Side-chain variants of a helical minibinder against YpaA

The starting design is a 92-residue minibinder that lays two helices against a largely helical surface of YpaA, an uncharacterized protein from Lactococcus lactis subsp. lactis. All structures and binding effects described here come from computation, not measurement.

Target sequence: MTILTIILSLLVALEFFYIMYLETFATSSKTTSRVFNMGKEELERSSVQTLFKNQGIYNGLIGLGLIYAIFFSSAQLEIVRLLLIYIILVALYGSLTSNKKIILTQGGLAILALISSFF

Starting design: HHHLSPAEKKKRKFQRKIAKILLKGFKKDLKENQAILKETQKKLKKTQAKKKNKKDEEEIAEDKQEIALTKISILIAKIPIAAVKILLKAVN

Backbone model:
Amino acid sequence: MTILTIILSLLVALEFFYIMYLETFATSSKTTSRVFNMGKEELERSSVQTLFKNQGIYNGLIGLGLIYAIFFSSAQLEIVRLLLIYIILVALYGSLTSNKKIILTQGGLAILALISSFF
Amino acid sequence: HHHLSPAEKKKRKFQRKIAKILLKGFKKDLKENQAILKETQKKLKKTQAKKKNKKDEEEIAEDKQEIALTKISILIAKIPIAAVKILLKAVN
């Protein structure tokens, strides 16, 4: 992988750790409400809290997966591309069901990283 | 890149188009987050200037948290703007 792709993929990982923080540790914050287009009262419901906190762990593990692929895998490019595609598809679904900005704010950097991986 | 095949040129053109669309989106997102930051900072100052009760203290804490998180969102938006400019040069 080129240095550009490594840097972009690391930035995607950092972004996904931030998303994990919002979902798991700041679940009913004003920021989380805006990012996911979900009212604070709805986010404070017990069932939503449980699902959001669990979803945050999945997103954090995707970030860890990128770190693993970059530094510890012999199939570096293959795994990075798989995770970037995963991120883009999930962000596309979120943009259709939750907040239209999600494809940009959660998938946009992954799209750039994927493009750069073909250099 | 004078030796690119017709298929490679078409791929590069598509990649540039996507990157430009993303750049426009990232700039818009940056402006929106900057406006949120400014408005939240203004709200915080107004609340801090009042005689405070327990609800006001909770609102202050929430606004401070939103300011901190929005600053991170601004940073997240600025980085891909720089990255798109670099990528557009590399695709050219």

Binder Leu22 and Phe26 on helix 1, with Val84 and Leu87 on helix 2, cover a hydrophobic stretch around target Leu112. Binder Leu69, Ile72, Ser73 and Ile76 gather around target Tyr18, while acidic side chains pair with target Lys30, Arg34, Lys40 and Lys101. Every mutation below is in the binder and is made on the running best.

The first variant, A90I, enlarges an alanine near the end of helix 2 that rests against target Phe119. Its predicted effect on binding is null, and it is not kept. Isoleucine meets the same ring, suggesting that extra bulk finds little more to cover.

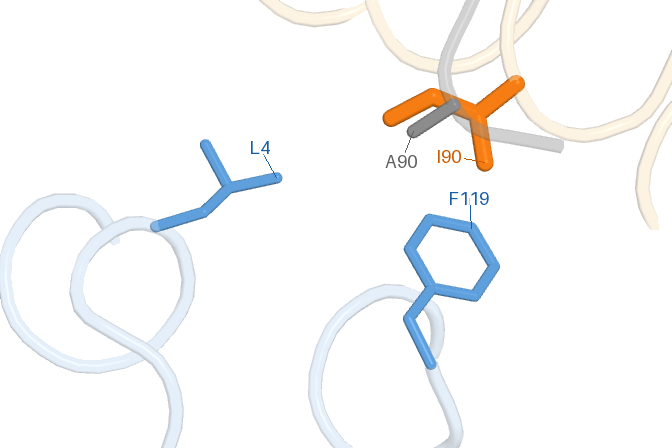
A90I is shown with target Leu4 and Phe119, the old side chain in gray, the new one in orange and the target's residues in blue. Throughout, dashed lines are the polar contacts of just the one model drawn; the text goes by what most predictions agree on, which may be fewer bonds.

E66D shortens a helix 2 glutamate that touches target Lys30 and forms a salt bridge with target Arg34. Bearing this substitution, the binder is predicted to bind more strongly, and it becomes the running best. Aspartate retains both interactions and adds a hydrogen bond to target Thr31. The shorter side chain probably places its carboxylate where it can serve both the hydroxyl and the arginine.

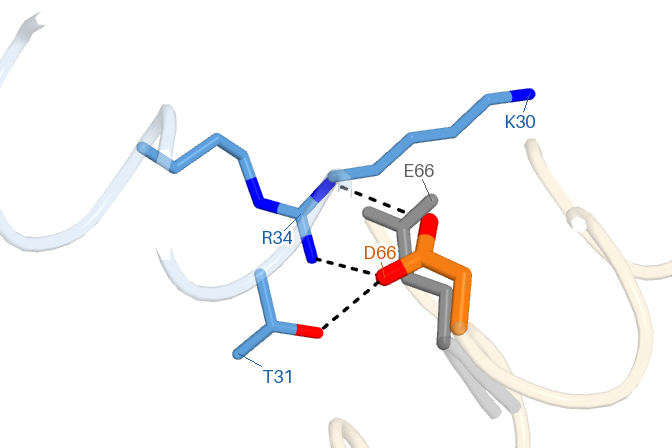
E66D is shown with target Lys30, Thr31 and Arg34.

F26Q puts an amide in place of the helix 1 ring lying across target Leu104, Gly108 and Leu112. With this mutation, affinity is expected to stay put, so phenylalanine remains. Glutamine contacts only target Leu104, but also hydrogen-bonds to its backbone, which may offset the lost nonpolar coverage.

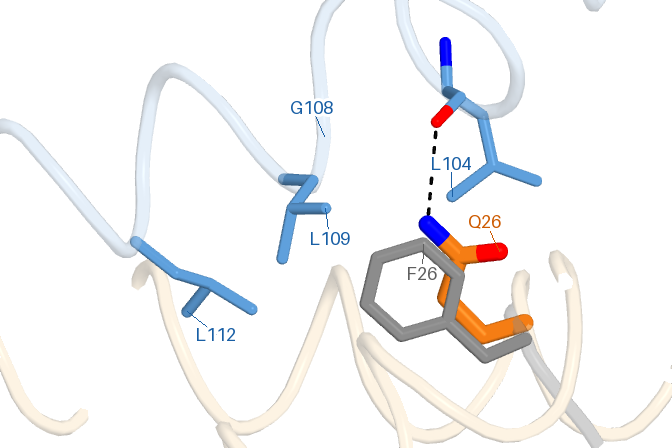
F26Q is shown with target Leu104, Gly108 and Leu112.

E62L removes the helix 2 carboxylate paired with target Lys40. The computed effect on binding is neutral, and the running best stands. Leucine only grazes target Lys30 and Lys40, so the lost salt bridge seems to contribute little, as is common when water competes for the charges.

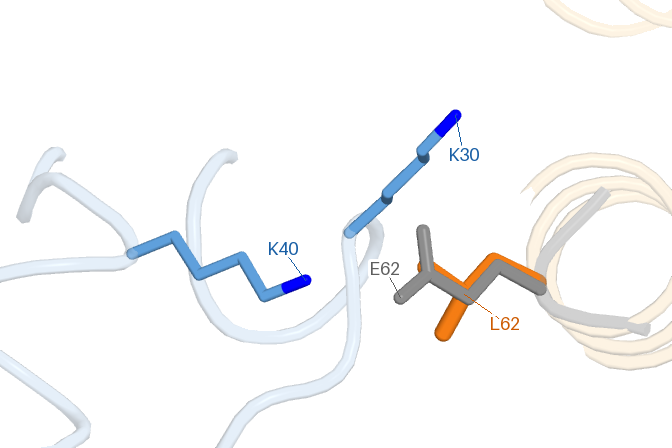
E62L is shown with target Lys30 and Lys40.

The next variant combines K11F, A19L, I76L and V84A. On helix 1, Lys11 brushes target Phe118 and Ala19 has no lasting partner; on helix 2, Ile76 meets target Tyr18 and Val84 meets target Leu112. With these substitutions, the binder is modelled to bind slightly more strongly, and all four are carried forward. Binder Phe11 now lies against target Phe118, binder Leu19 reaches target Ile115, binder Leu76 touches target Glu15 and Tyr18, and binder Ala84 still meets target Leu112. Added hydrophobic contact from helix 1 is a plausible cause, but no single mutation can be credited.

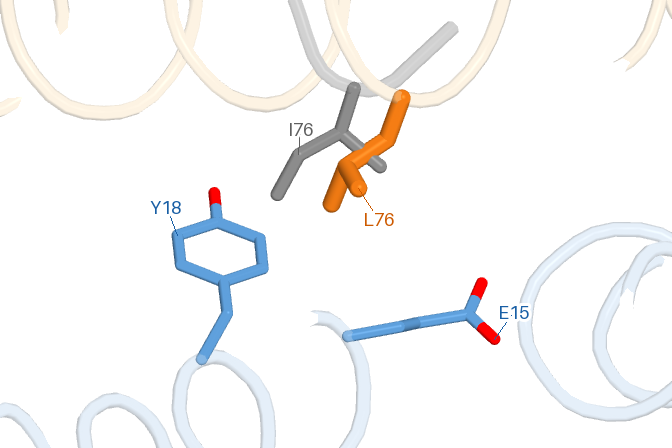
I76L is shown with target Glu15 and Tyr18.

P80R replaces a proline within helix 2 that sits against target Leu109. With this change, affinity is predicted to increase, giving a new running best. Arginine keeps that contact, forms a salt bridge with target Glu15, and lies along target Thr105, hydrogen-bonding to its backbone. Proline lacks the amide hydrogen that a regular helix uses, so the gain may owe more to exchanging it for a long, helix-friendly residue than to any particular polar bond.

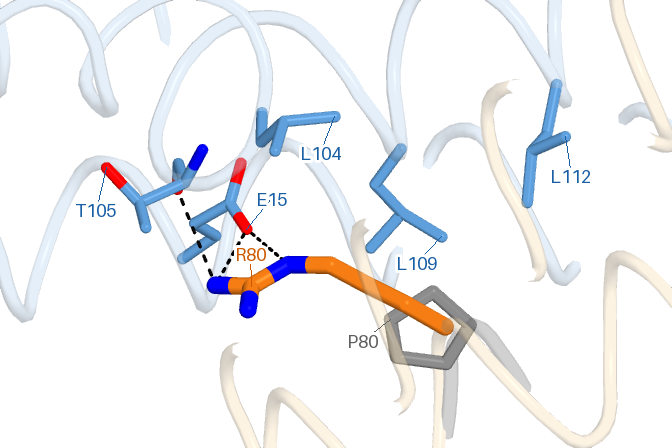
P80R is shown with target Glu15, Thr105 and Leu109.

Q15L swaps the helix 1 glutamine beside target Ile115 for a nonpolar residue. The predicted effect on binding is negligible, and the mutation is dropped. Leucine touches target Ile115 and Phe119, but binder Leu87 and Ala90 lose that ring, so one contact may simply be traded for another.

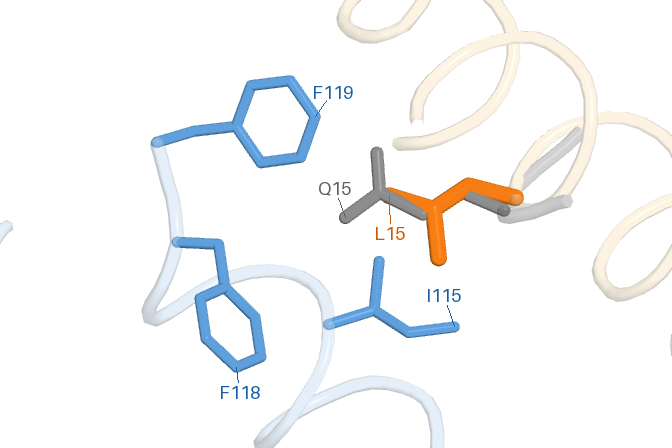
Q15L is shown with target Ile115, Phe118 and Phe119.

I79V trims the helix 2 isoleucine that leans on target Leu11. Carrying valine, the binder has unchanged predicted binding strength, and isoleucine stays. The smaller side chain scarcely reaches the leucine, which suggests that this contact is a minor one.

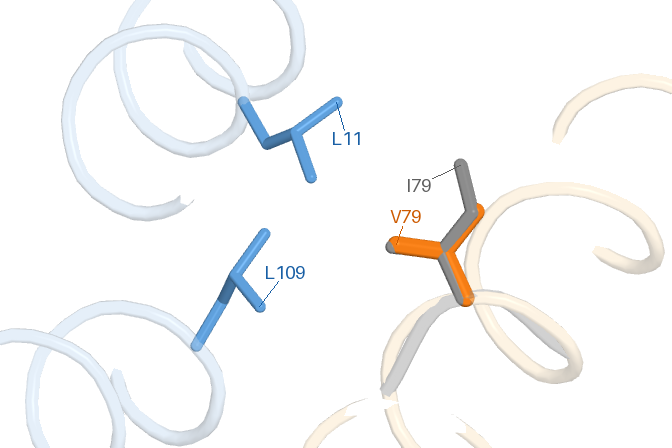
I79V is shown with target Leu11 and Leu109.

I36E introduces an acid where a helix 1 isoleucine lies against target Arg34. In this case, modelled affinity holds steady, and the running best is unchanged. Glutamate preserves the contact and adds a salt bridge to the arginine, perhaps gaining no more than it costs to strip water from both charges.

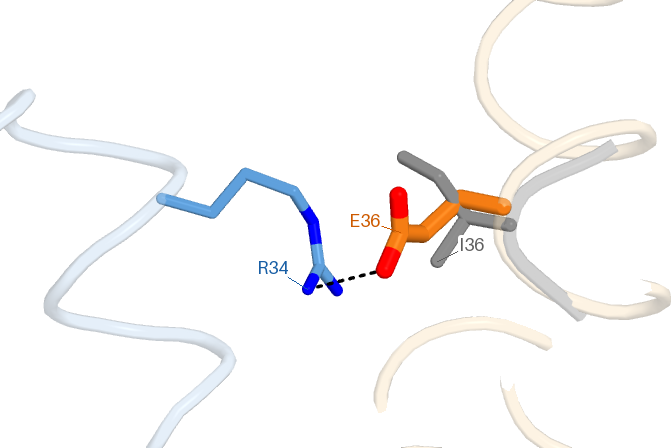
I36E is shown with target Arg34.

S73D alters the helix 2 serine that hydrogen-bonds to target Tyr18. Its computed effect on binding is null, so serine is retained. Aspartate keeps the bond and presses against the tyrosine, but binder Leu69, Leu76 and Ile79 lose contact with target Leu22, Glu15 and Leu11, respectively. The gains and losses may cancel.

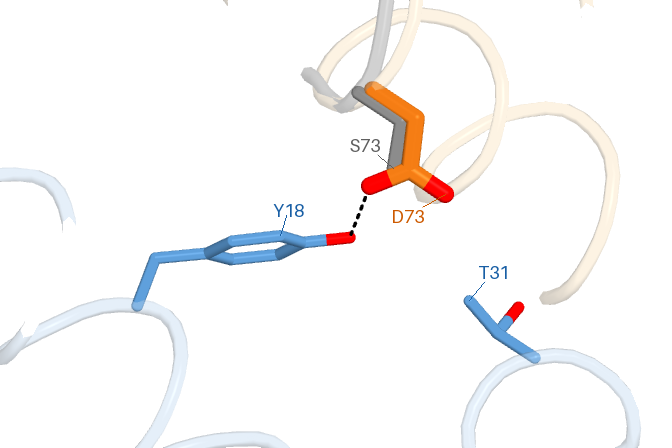
S73D is shown with target Tyr18 and Thr31.

Q15V places a short, branched residue where binder Gln15 meets target Ile115. Bearing it, the binder is expected to bind about as strongly as before, and the variant is set aside. Valine maintains the contact, while binder Phe11 shifts from target Phe118 to Phe119. Glutamine, leucine and valine apparently cover this spot about equally well.

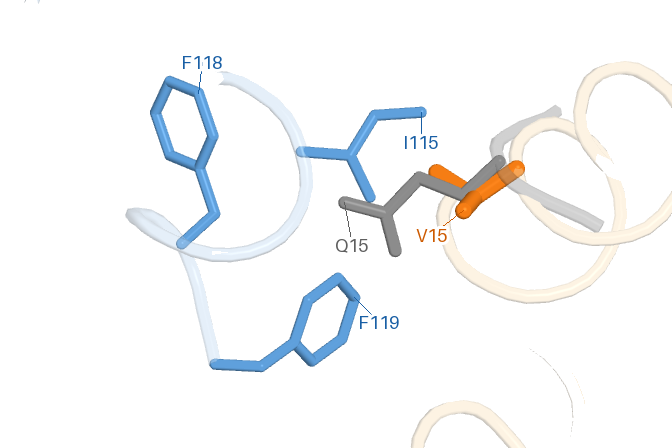
Q15V is shown with target Ile115, Phe118 and Phe119.

Another variant joins Q15V with K43S, E59Q and S73N. Beforehand, binder Gln15 touches target Ile115 and binder Ser73 bonds to target Tyr18, while target Lys30 lies near the similarly charged binder Lys43 and pairs with binder Glu59. With these mutations, affinity is predicted to stay level, and none is kept. Valine and asparagine preserve their predecessors' contacts, serine has no stable partner, and glutamine only skims target Lys30. Relief of a repulsion may be balanced by loss of a salt bridge, though the effects cannot be separated.

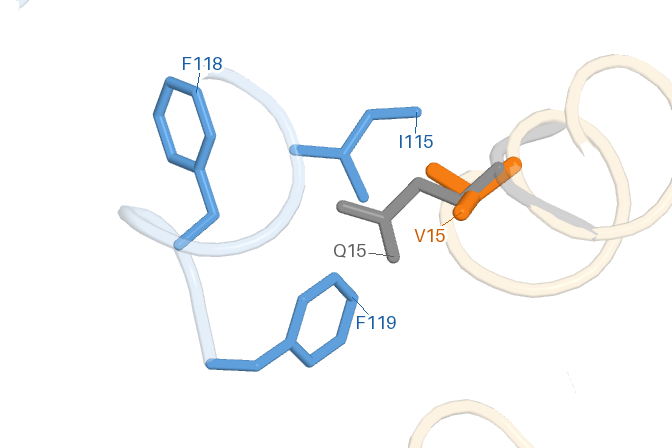
Q15V, from the combined variant, is shown with target Ile115, Phe118 and Phe119.

F26Y, D63W, L69Y and A90V together enlarge four side chains. Binder Phe26 spans target Leu104, Gly108 and Leu112, binder Asp63 pairs with target Lys30, and binder Ala90 meets target Phe119. Binder Leu69 nestles among target Tyr21, Leu22 and Thr31, with its backbone hydrogen-bonded to target Tyr18. The predicted effect on binding is strongly unfavorable, and the set is discarded. Binder Trp63 touches the lysine without a salt bridge, while binder Tyr69 reaches target Val35 but loses target Tyr21 and the backbone bond. The other two positions keep their partners, with binder Tyr26 adding a hydrogen bond to the backbone of target Gly108. Lost charge pairing and crowding at position 69 are plausible causes, but neither is isolated.

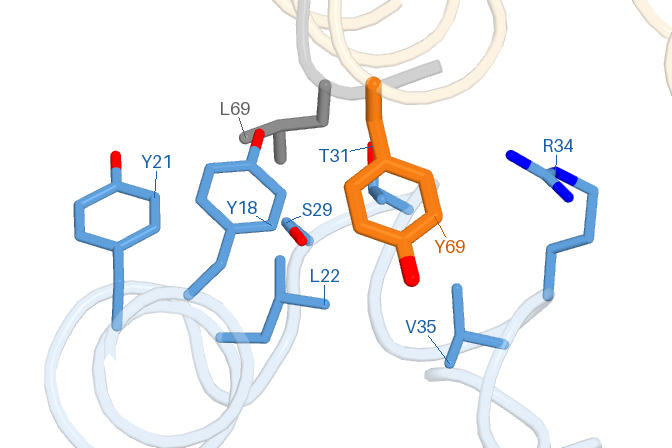
L69Y is shown with target Tyr18, Tyr21, Leu22, Thr31 and Val35.

R80E reverses the charge of the arginine that engages target Glu15, Thr105 and Leu109. With glutamate there, the binder is computed to bind with much the same strength, and arginine remains. Glutamate still touches target Leu109, but gives up target Thr105 and brings a negative charge near target Glu15. This tolerance suggests that the earlier gain comes mainly from replacing proline rather than from the salt bridge.

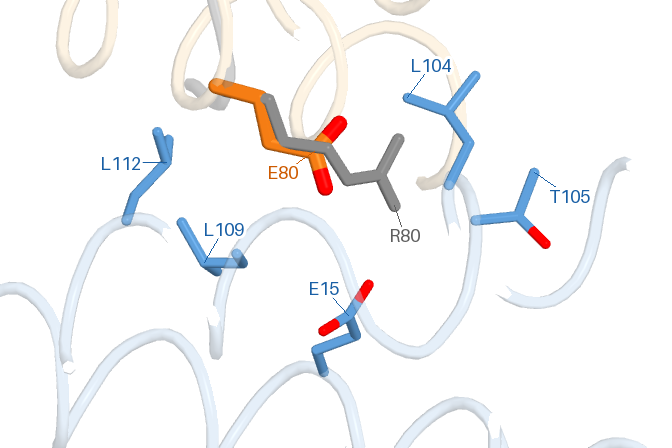
R80E is shown with target Glu15, Thr105 and Leu109.

A83G removes a helix 2 methyl group in marginal contact with target Leu8, Leu109 and Leu112. After this mutation, affinity is expected to stay put, and alanine is kept. Glycine only brushes target Leu112, and the methyl probably buries too little surface to be missed.

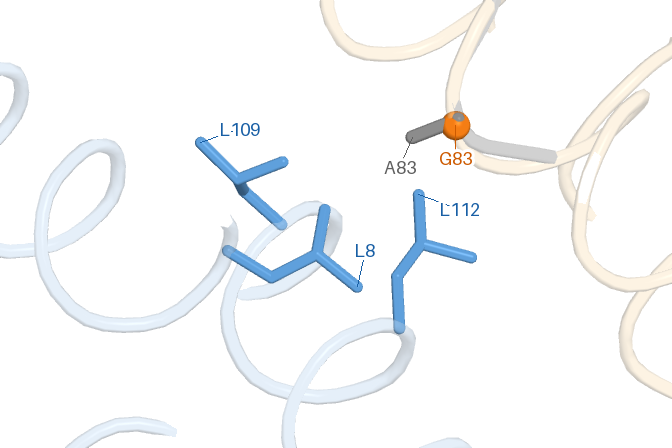
A83G is shown with target Leu8, Leu109 and Leu112.

The best design overall carries K11F, A19L, E66D, I76L, P80R and V84A. It is predicted to bind far better than the starting design, and its interface is modelled with confidence.

Final design: HHHLSPAEKKFRKFQRKILKILLKGFKKDLKENQAILKETQKKLKKTQAKKKNKKDEEEIAEDKQDIALTKISILLAKIRIAAAKILLKAVN

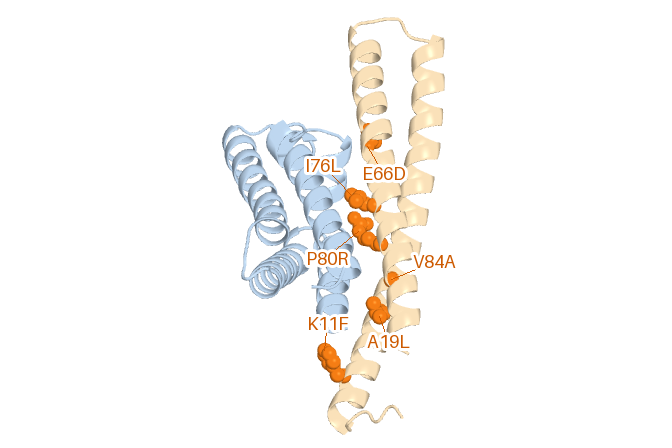
The final complex is shown with the target in pale blue, the binder in pale orange and the side chains that differ from the start as orange spheres.

Against YpaA, the predictions favor an acidic patch facing target Lys30 and Arg34, particularly aspartate at binder position 66, where it also reaches target Thr31. They favor a helix-compatible residue over proline at binder position 80, with either charge accepted. Binder Leu69, Ile72 and Leu76 supply aliphatic contact around target Tyr18 and Tyr21, alongside a small hydrogen-bonding residue at 73. Binder Leu22, Phe26 and Leu87 cover the target's hydrophobic C-terminal stretch, although glutamine is tolerated at 26, and binder Phe11, Leu19, Leu76 and Ala84 help slightly as a group.

The predictions show little preference among the residues tried at binder positions 15, 36, 62, 79 and 83, and an added salt bridge is no guarantee of improvement. They argue against enlarging positions 26, 63, 69 and 90 together, and so favor keeping the acid at 63 and the leucine at 69 as the cautious choice.